Student: The target is a peptidase A2 domain-containing protein from Candidatus Daviesbacteria, possibly a single domain of it: MNFPYTNLPGVPKDTKRPLVPVKFIHKNKNTLPILCLIDSGADYSYLAFDIAVFLGISLKNIKPQKSFGINGSSFICFPSKIDIELGGCKLSIPVHFSNQLSTAFPCILGQEDFFSKARIIFERYKWNLDIKIK

The starting binder is this nanobody: QVQLQESGGGLVQPGGSLTLSCAASGYTDGIFVMGWFRQAPGKENEGVAAIRVYTGITTYADSVKGRFTISRDNAKDTVYLRMNSLKPEDTAIYYCASKLFYSVNLGGYDYWGQGTQVTVSS

In silico complex, binder last:
């Protein structure tokens, strides 16, 4: 599956990032496709709380954990699991919900368990991303 | 598509109060953020306040913190900006804006209202 790189919100047009459209699914409800950053530097996948509220996912009984951003600052997250659909492929992945994510990036897909389930080819020189789910 | 309609602007004395409303219609379930922006003559458009629709998390510009409050009526798909202790510097056209979960405009807000004038003068 081939995905073009997409411009970052609020930045110059030559600043593109590997963003892919993903549906999030809980029981009988799903989102419209949300652009998710493919981030090889993230240990986990991170989702905005707003997605949990929209889908009716309760986080009330989940023990919060600290996560650390690239600058060393910490934020609070809630470990969970969610079903996604990407390019017609369905996955169940662990995610960490947080209300401290930027509204520019409501979703980040990271190493556990997104990268472990896919072959990902970054062709930055032509602004392309090729993903094959294994 | 989302349509936004502002109301509640007008002329007010310094130290006075106004409440702006923004009614959303159309595809409102997909709205992620609603916000207020303002533009004074000869100045750049500036973000004033925003609310995340599903969580209620709010943000404010430093210039309005403690004076302005953003809130939302979920039943009516309406966002309010309560403006207290108004100053002449708050004189501007105020715009309501919305950002969807799936935004084709990744740099900002997707839908904008027509604007409502707020004038603060003696």
């Amino acid at each position: 599956m081939n995905f073009p790189y997409t411009n970052l919100p609020g930045v110059p047009k030559d600043t593109k990032r590997p963003l892919v459209p993903v549906k999030f699914i809980h029981k009988n409800k799903n989102t419209l496709p949300i652009l998710c950053l493919i981030d090889s530097g993230a240990d986990y996948s991170y989702l905005a709380f707003d997605i949990a509220v929209f889908l009716g996912i309760s986080l009330k009984n989940i023990k919060p954990q600290k996560s650390f951003g690239i600058n060393g600052s910490s934020f609070i997250c809630f470990p969970s699991k969610i079903d996604i659909e990407l390019g017609g492929c369905k996955l169940s992945i662990p995610v960490h919900f947080s209300n401290q994510l930027s509204t520019a990036f409501p979703c980040i897909l990271g190493q556990e368990d997104f990268f472990s389930k896919a072959r990902i080819i970054f062709e930055r020189y032509k602004w392309n991303l090729d993903i094959k789910i294994k | 598509q989302v349509q936004l309609q502002e109301s509640g602007g007008g002329l007010v004395q310094p130290g006075g109060s106004l409440t702006l409303s923004c009614a959303a219609s159309g595809y409102t379930d997909g709205i992620f953020v609603m916000g207020w922006f303002r533009q004074a003559p000869g100045k750049e458009n500036e973000g004033v306040a925003a609310i995340r629709v599903y969580t209620g998390i709010t943000t404010y510009a430093d210039s309005v913190k403690g004076r302005f409050t953003i809130s939302r009526d979920n039943a009516k798909d309406t966002v309010y900006l309560r403006m207290n202790s108004l100053k002449p510097e708050d004189t501007a056209i105020y715009y309501c804006a919305s950002k969807l979960f799936y935004s084709v405009n990744l740099g900002g807000y997707d839908y904008w209202g027509q604007g409502t004038q707020v004038t603060v003068s003696s």

How does it sit on the target?

Tutor: Every structure and outcome here is a computed prediction, with nothing measured. Numbering is sequential along each chain and follows no antibody scheme.

The binder gathers around a target helix bearing F49, D50, I51, V53 and F54. In CDR2, R52 forms a salt bridge with target D50, T55 hydrogen-bonds to the same residue, and Y54 lies along the helix. In CDR1, F32 spans target D50, T103 and P106, while Y27 meets target L32. In CDR3, F101 sits between the helix and target I34, and L106 rests on target L35.

Student: What does L106G do in CDR3?

Tutor: The variant ranks about the same, so the start remains the working design. Leucine leans on target L35, whereas glycine, with no side chain, only grazes L8 and P9. That leucine contact seems dispensable here.

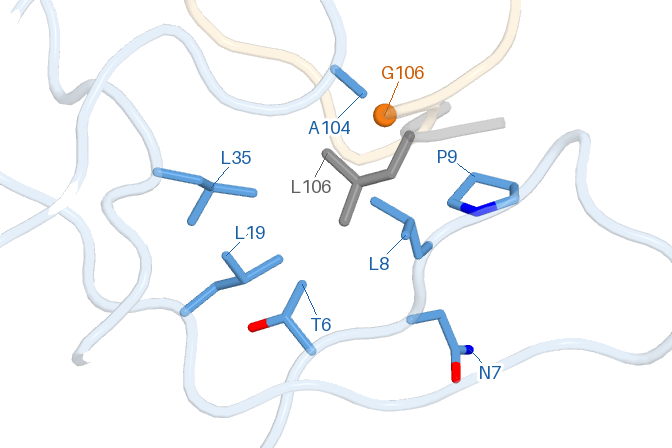
L106G near target L8, P9 and L35, with the old side chain gray, the new residue orange and target residues blue. Dashes in these pictures mark polar contacts in a single prediction; the description keeps to bonds found in a majority of the models.

Student: And Y54A, in CDR2?

Tutor: It ranks far lower. Tyrosine covers D50, V53 and F54 on the target helix, and with alanine the binder cannot be placed reliably. A methyl group probably leaves too much of that surface bare.

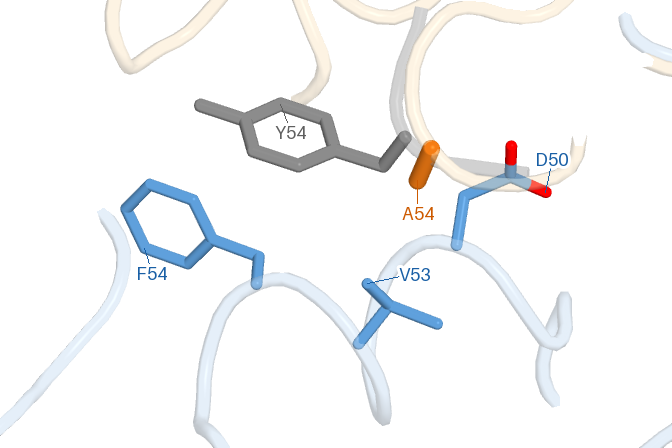
Y54A beside target D50, V53 and F54.

Student: What about F101H in CDR3?

Tutor: The predicted effect is negative. Phenylalanine nestles against target I34, D50 and I51. The histidine variant's pose is uncertain, but a more polar ring plausibly suits those isoleucines less well.

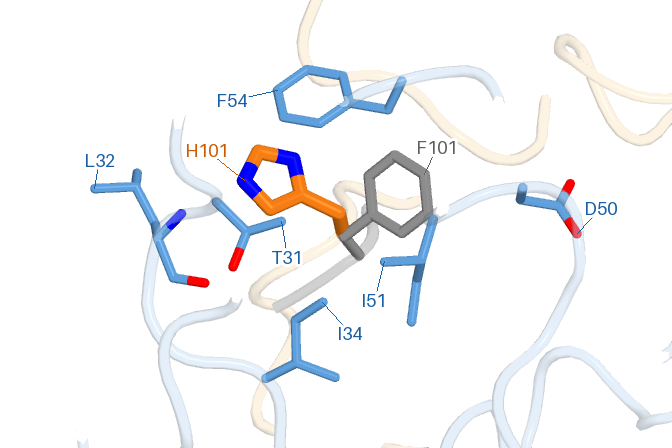
F101H with target I34, D50 and I51.

Student: How does F101D compare with the working design?

Tutor: It is predicted to destabilize the complex greatly, so F101 stays. Again there is no dependable pose. Aspartate would remove the ring and put a negative charge beside greasy side chains and the target's acidic D50, which may explain the larger loss.

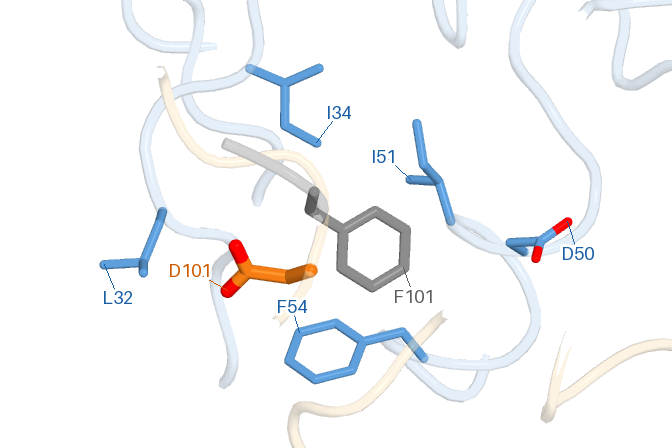
F101D with target I34, D50 and I51.

Student: What happens next door, with Y102T?

Tutor: This variant ranks higher and becomes the working design. Tyrosine only brushes target P33 and I34, and threonine is similarly loose against L32, P33 and L35. These faint contacts do not explain the gain.

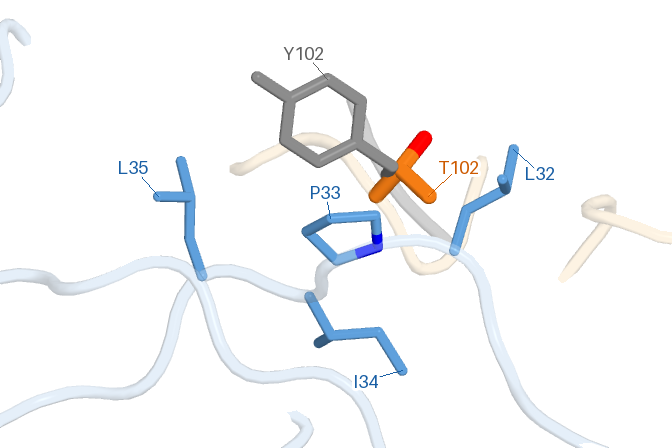
Y102T near target L32, P33, I34 and L35.

Student: With T102 in place, what does F101L do?

Tutor: The modelled interface deteriorates. Leucine keeps the contact with target I34 but loses D50 and I51, and the hydrogen bond from binder T55 to target D50 also disappears. Being hydrophobic is apparently not enough: the broad phenyl ring may be needed to reach from strand to helix.

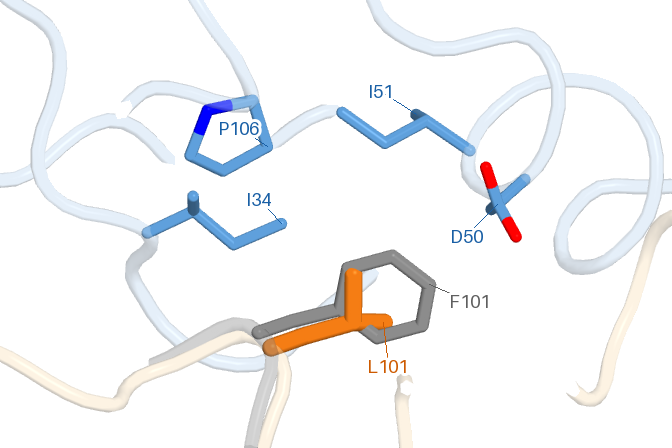
F101L among target I34, D50, I51 and P106.

Student: How does Y54H fare?

Tutor: It ranks lower. Histidine still lies against target D50, V53 and F54, and binder L106 even gains target L19, so the contacts alone do not account for the drop. Perhaps the smaller, more polar ring covers the same patch less effectively.

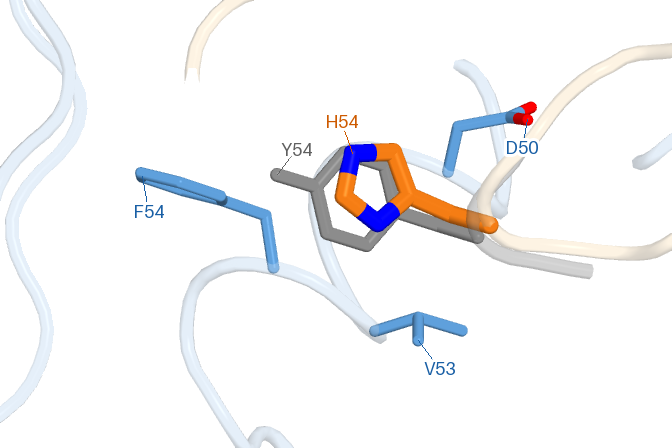
Y54H against target D50, V53 and F54.

Student: And Y54T?

Tutor: The predicted effect is strongly negative. Where tyrosine gives a defined fit on the helix, threonine yields no trustworthy placement. As with alanine, a short side chain seems unable to stand in for the ring.

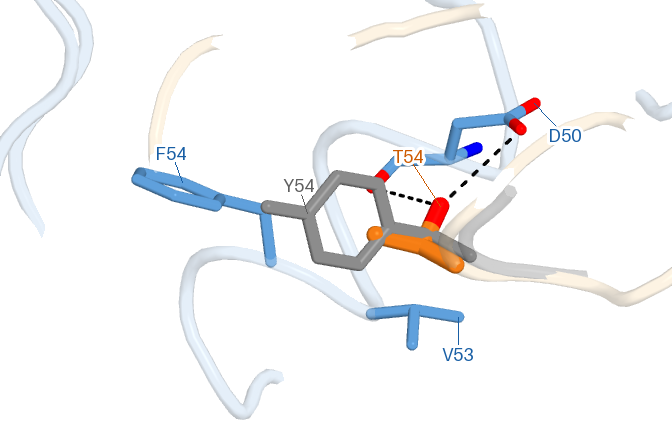
Y54T beside target D50, V53 and F54.

Student: What comes of N105Q in CDR3?

Tutor: The ranking is essentially unchanged, and N105 stays. Asparagine skims target P9, while glutamine, one methylene longer, settles against it. A closer contact with this loop need not mean a better design.

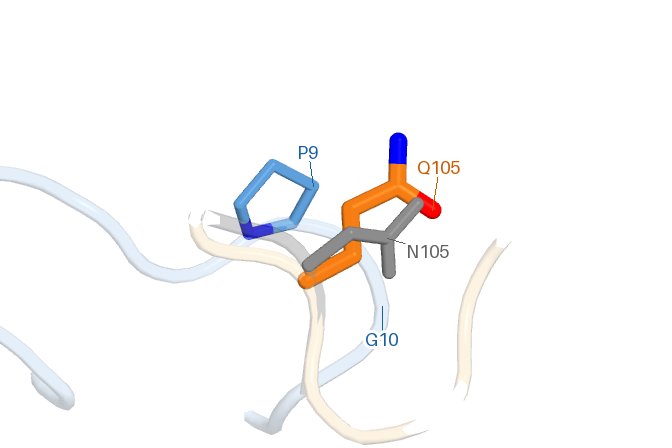
N105Q near target P9 and G10.

Student: What about D29E in CDR1?

Tutor: The modelled interface improves, and E29 joins T102 in the working design. Both acidic side chains make only glancing contact with target F54. Elsewhere, binder N105 closes onto target P9, but a similar contact brings no benefit in N105Q, so the cause is unclear.

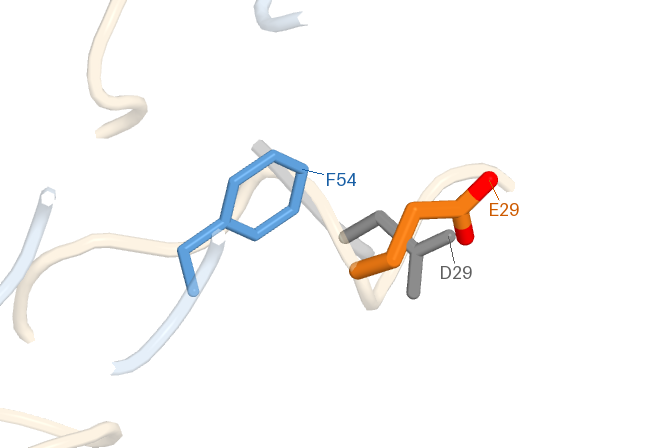
D29E near target F54.

Student: What does V104P do in CDR3?

Tutor: This replacement is predicted to destabilize the complex. Valine rests against target P9 and L35; proline keeps L35 and trades P9 for L8, L19 and F105. Proline also restricts the backbone and removes its amide hydrogen, which may cost the loop more than the new contacts return.

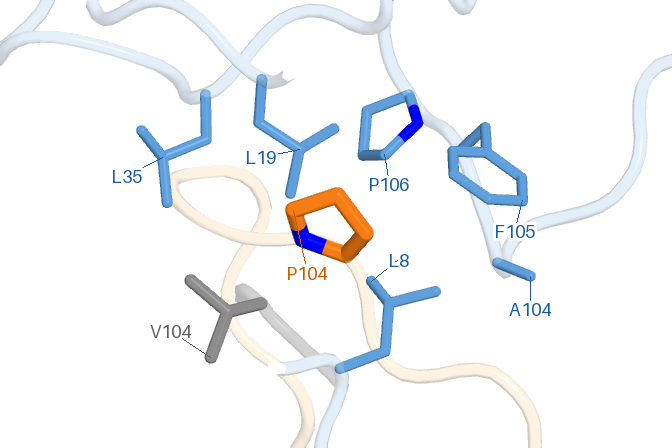
V104P with target L8, L19, L35 and F105, the old binder overlaid on the new pose.

Student: Back in CDR2, how does Y54L do?

Tutor: It ranks far lower. Tyrosine's fit against target D50, V53 and F54 gives way to an unresolved pose. Among the replacements here, only histidine preserves those contacts, and it loses least, suggesting that a flat aromatic ring matters more than greasiness alone.

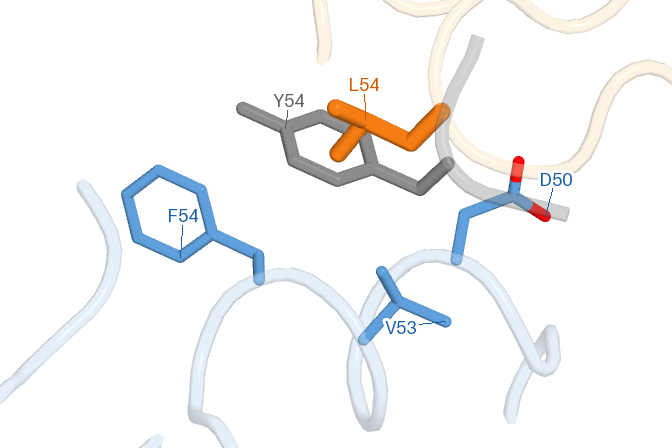
Y54L beside target D50, V53 and F54.

Student: And V104G?

Tutor: The modelled interface deteriorates sharply. Valine's packing against target P9 and L35 is replaced by faint touches on L8, L19, L35, A104 and F105. Glycine removes hydrophobic bulk and probably loosens the loop. Together with proline's result, this suggests a preference for a compact nonpolar side chain on an ordinary backbone.

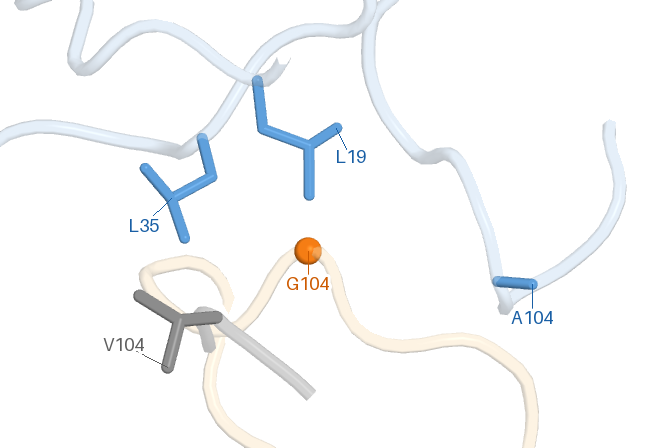
V104G with target L19, L35 and A104, the old binder overlaid on the new pose.

Student: What is the effect of F32H in CDR1?

Tutor: It is predicted to be strongly destabilizing. In the working design, phenylalanine contacts target A48, D50, T103 and P106. Histidine retains the polar D50 and T103 but loses the nonpolar A48 and P106, so this site appears to need a hydrophobic ring.

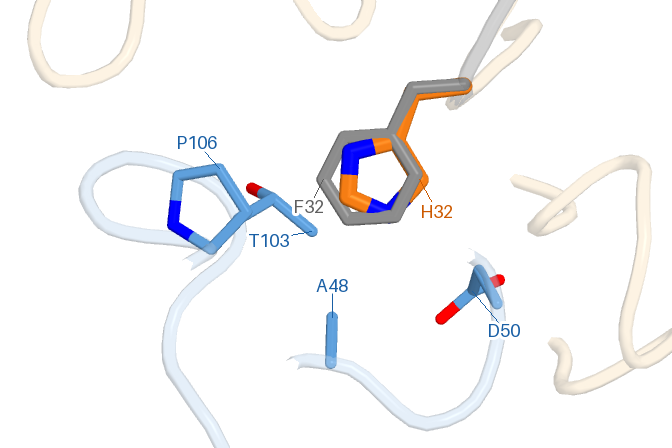
F32H among target A48, D50, T103 and P106.

Student: How about L106Y?

Tutor: The variant ranks lower. Leucine by now sits against target L8 and A104; tyrosine keeps both and adds V11 and F105. The wider reach does not explain the loss. Since glycine is tolerated in the starting design, extra bulk or the hydroxyl may be the difficulty.

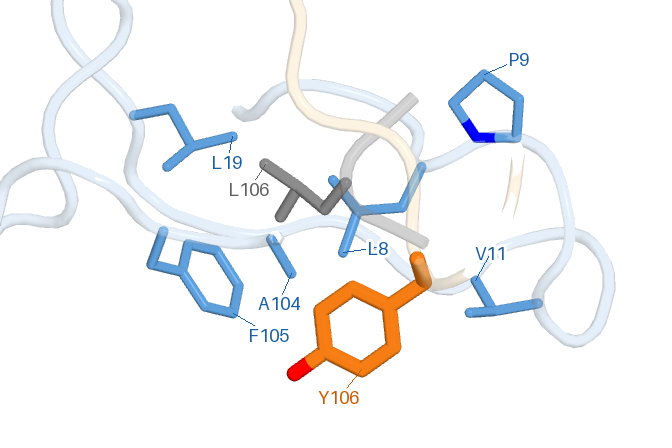
L106Y with target L8, V11, A104 and F105.

Student: What does T102V do?

Tutor: The predicted effect is negative, and large. Threonine lightly touches target L32 and P33, while valine presses on L32 alone. The two are nearly the same shape, with a methyl replacing a hydroxyl, and the contacts offer no clear reason for such a fall.

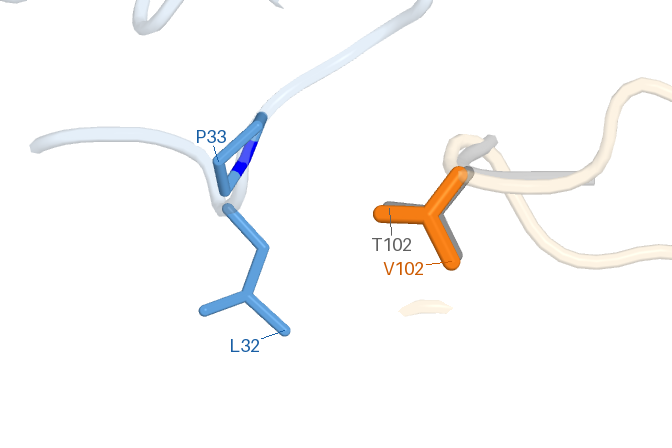
T102V near target L32 and P33.

Student: And T102W?

Tutor: It is predicted to stabilize the complex, and W102 enters the working design. In place of threonine's light touch, tryptophan lies across target T31, L32, I34 and F54. Binder L106 also gains target L19 and L35, although binder Y27 loses L32. The broad indole probably helps by linking the target's loop, strand and helix. Size alone is no guide, since threonine outranks both tyrosine and valine.

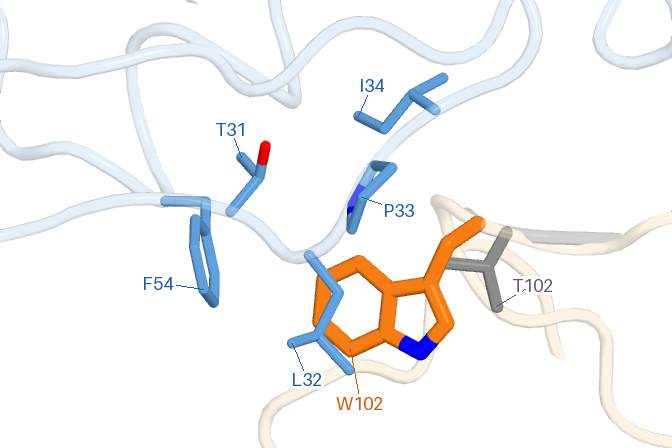
T102W with target T31, L32, I34 and F54.

Student: Which design is best overall?

Tutor: The one carrying D29E and Y102W relative to the start. It ranks far higher than the starting design, and its interface is predicted with confidence: QVQLQESGGGLVQPGGSLTLSCAASGYTEGIFVMGWFRQAPGKENEGVAAIRVYTGITTYADSVKGRFTISRDNAKDTVYLRMNSLKPEDTAIYYCASKLFWSVNLGGYDYWGQGTQVTVSS

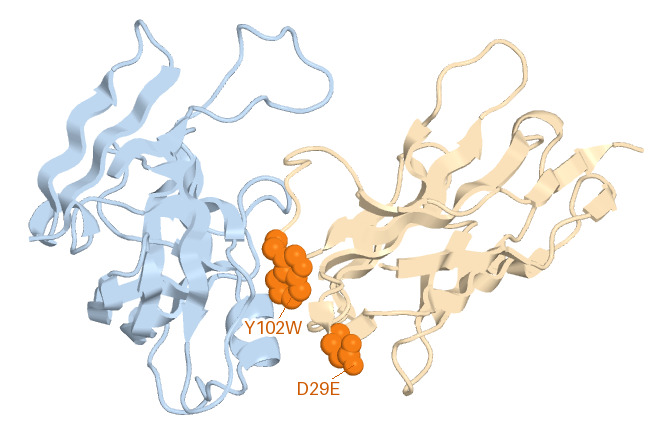
The whole final complex, with the target pale blue, the binder pale orange and the side chains from D29E and Y102W as orange spheres.

Student: So what does this target want from a binder?

Tutor: The predictions favor aromatic rings around the target's D50 helix: tyrosine at binder position 54, phenylalanine at 32 and 101, and tryptophan at 102 reaching toward target L32 and I34. Binder R52 and T55 supply polar partners for target D50, though no variant tests them directly. Valine is preferred at binder 104, against target L35, and glutamate at 29, for reasons unclear. Binder 105 tolerates glutamine, and 106 tolerates glycine, at least in the starting design.

They argue against exchanging the rings at 32, 54 and 101 for smaller or more polar side chains, especially an acid at 101. They also disfavor valine at 102, glycine or proline at 104, and tyrosine at 106. Touching more of the target does not by itself improve the modelled interface; the shape and chemistry of each side chain have to suit the patch it covers.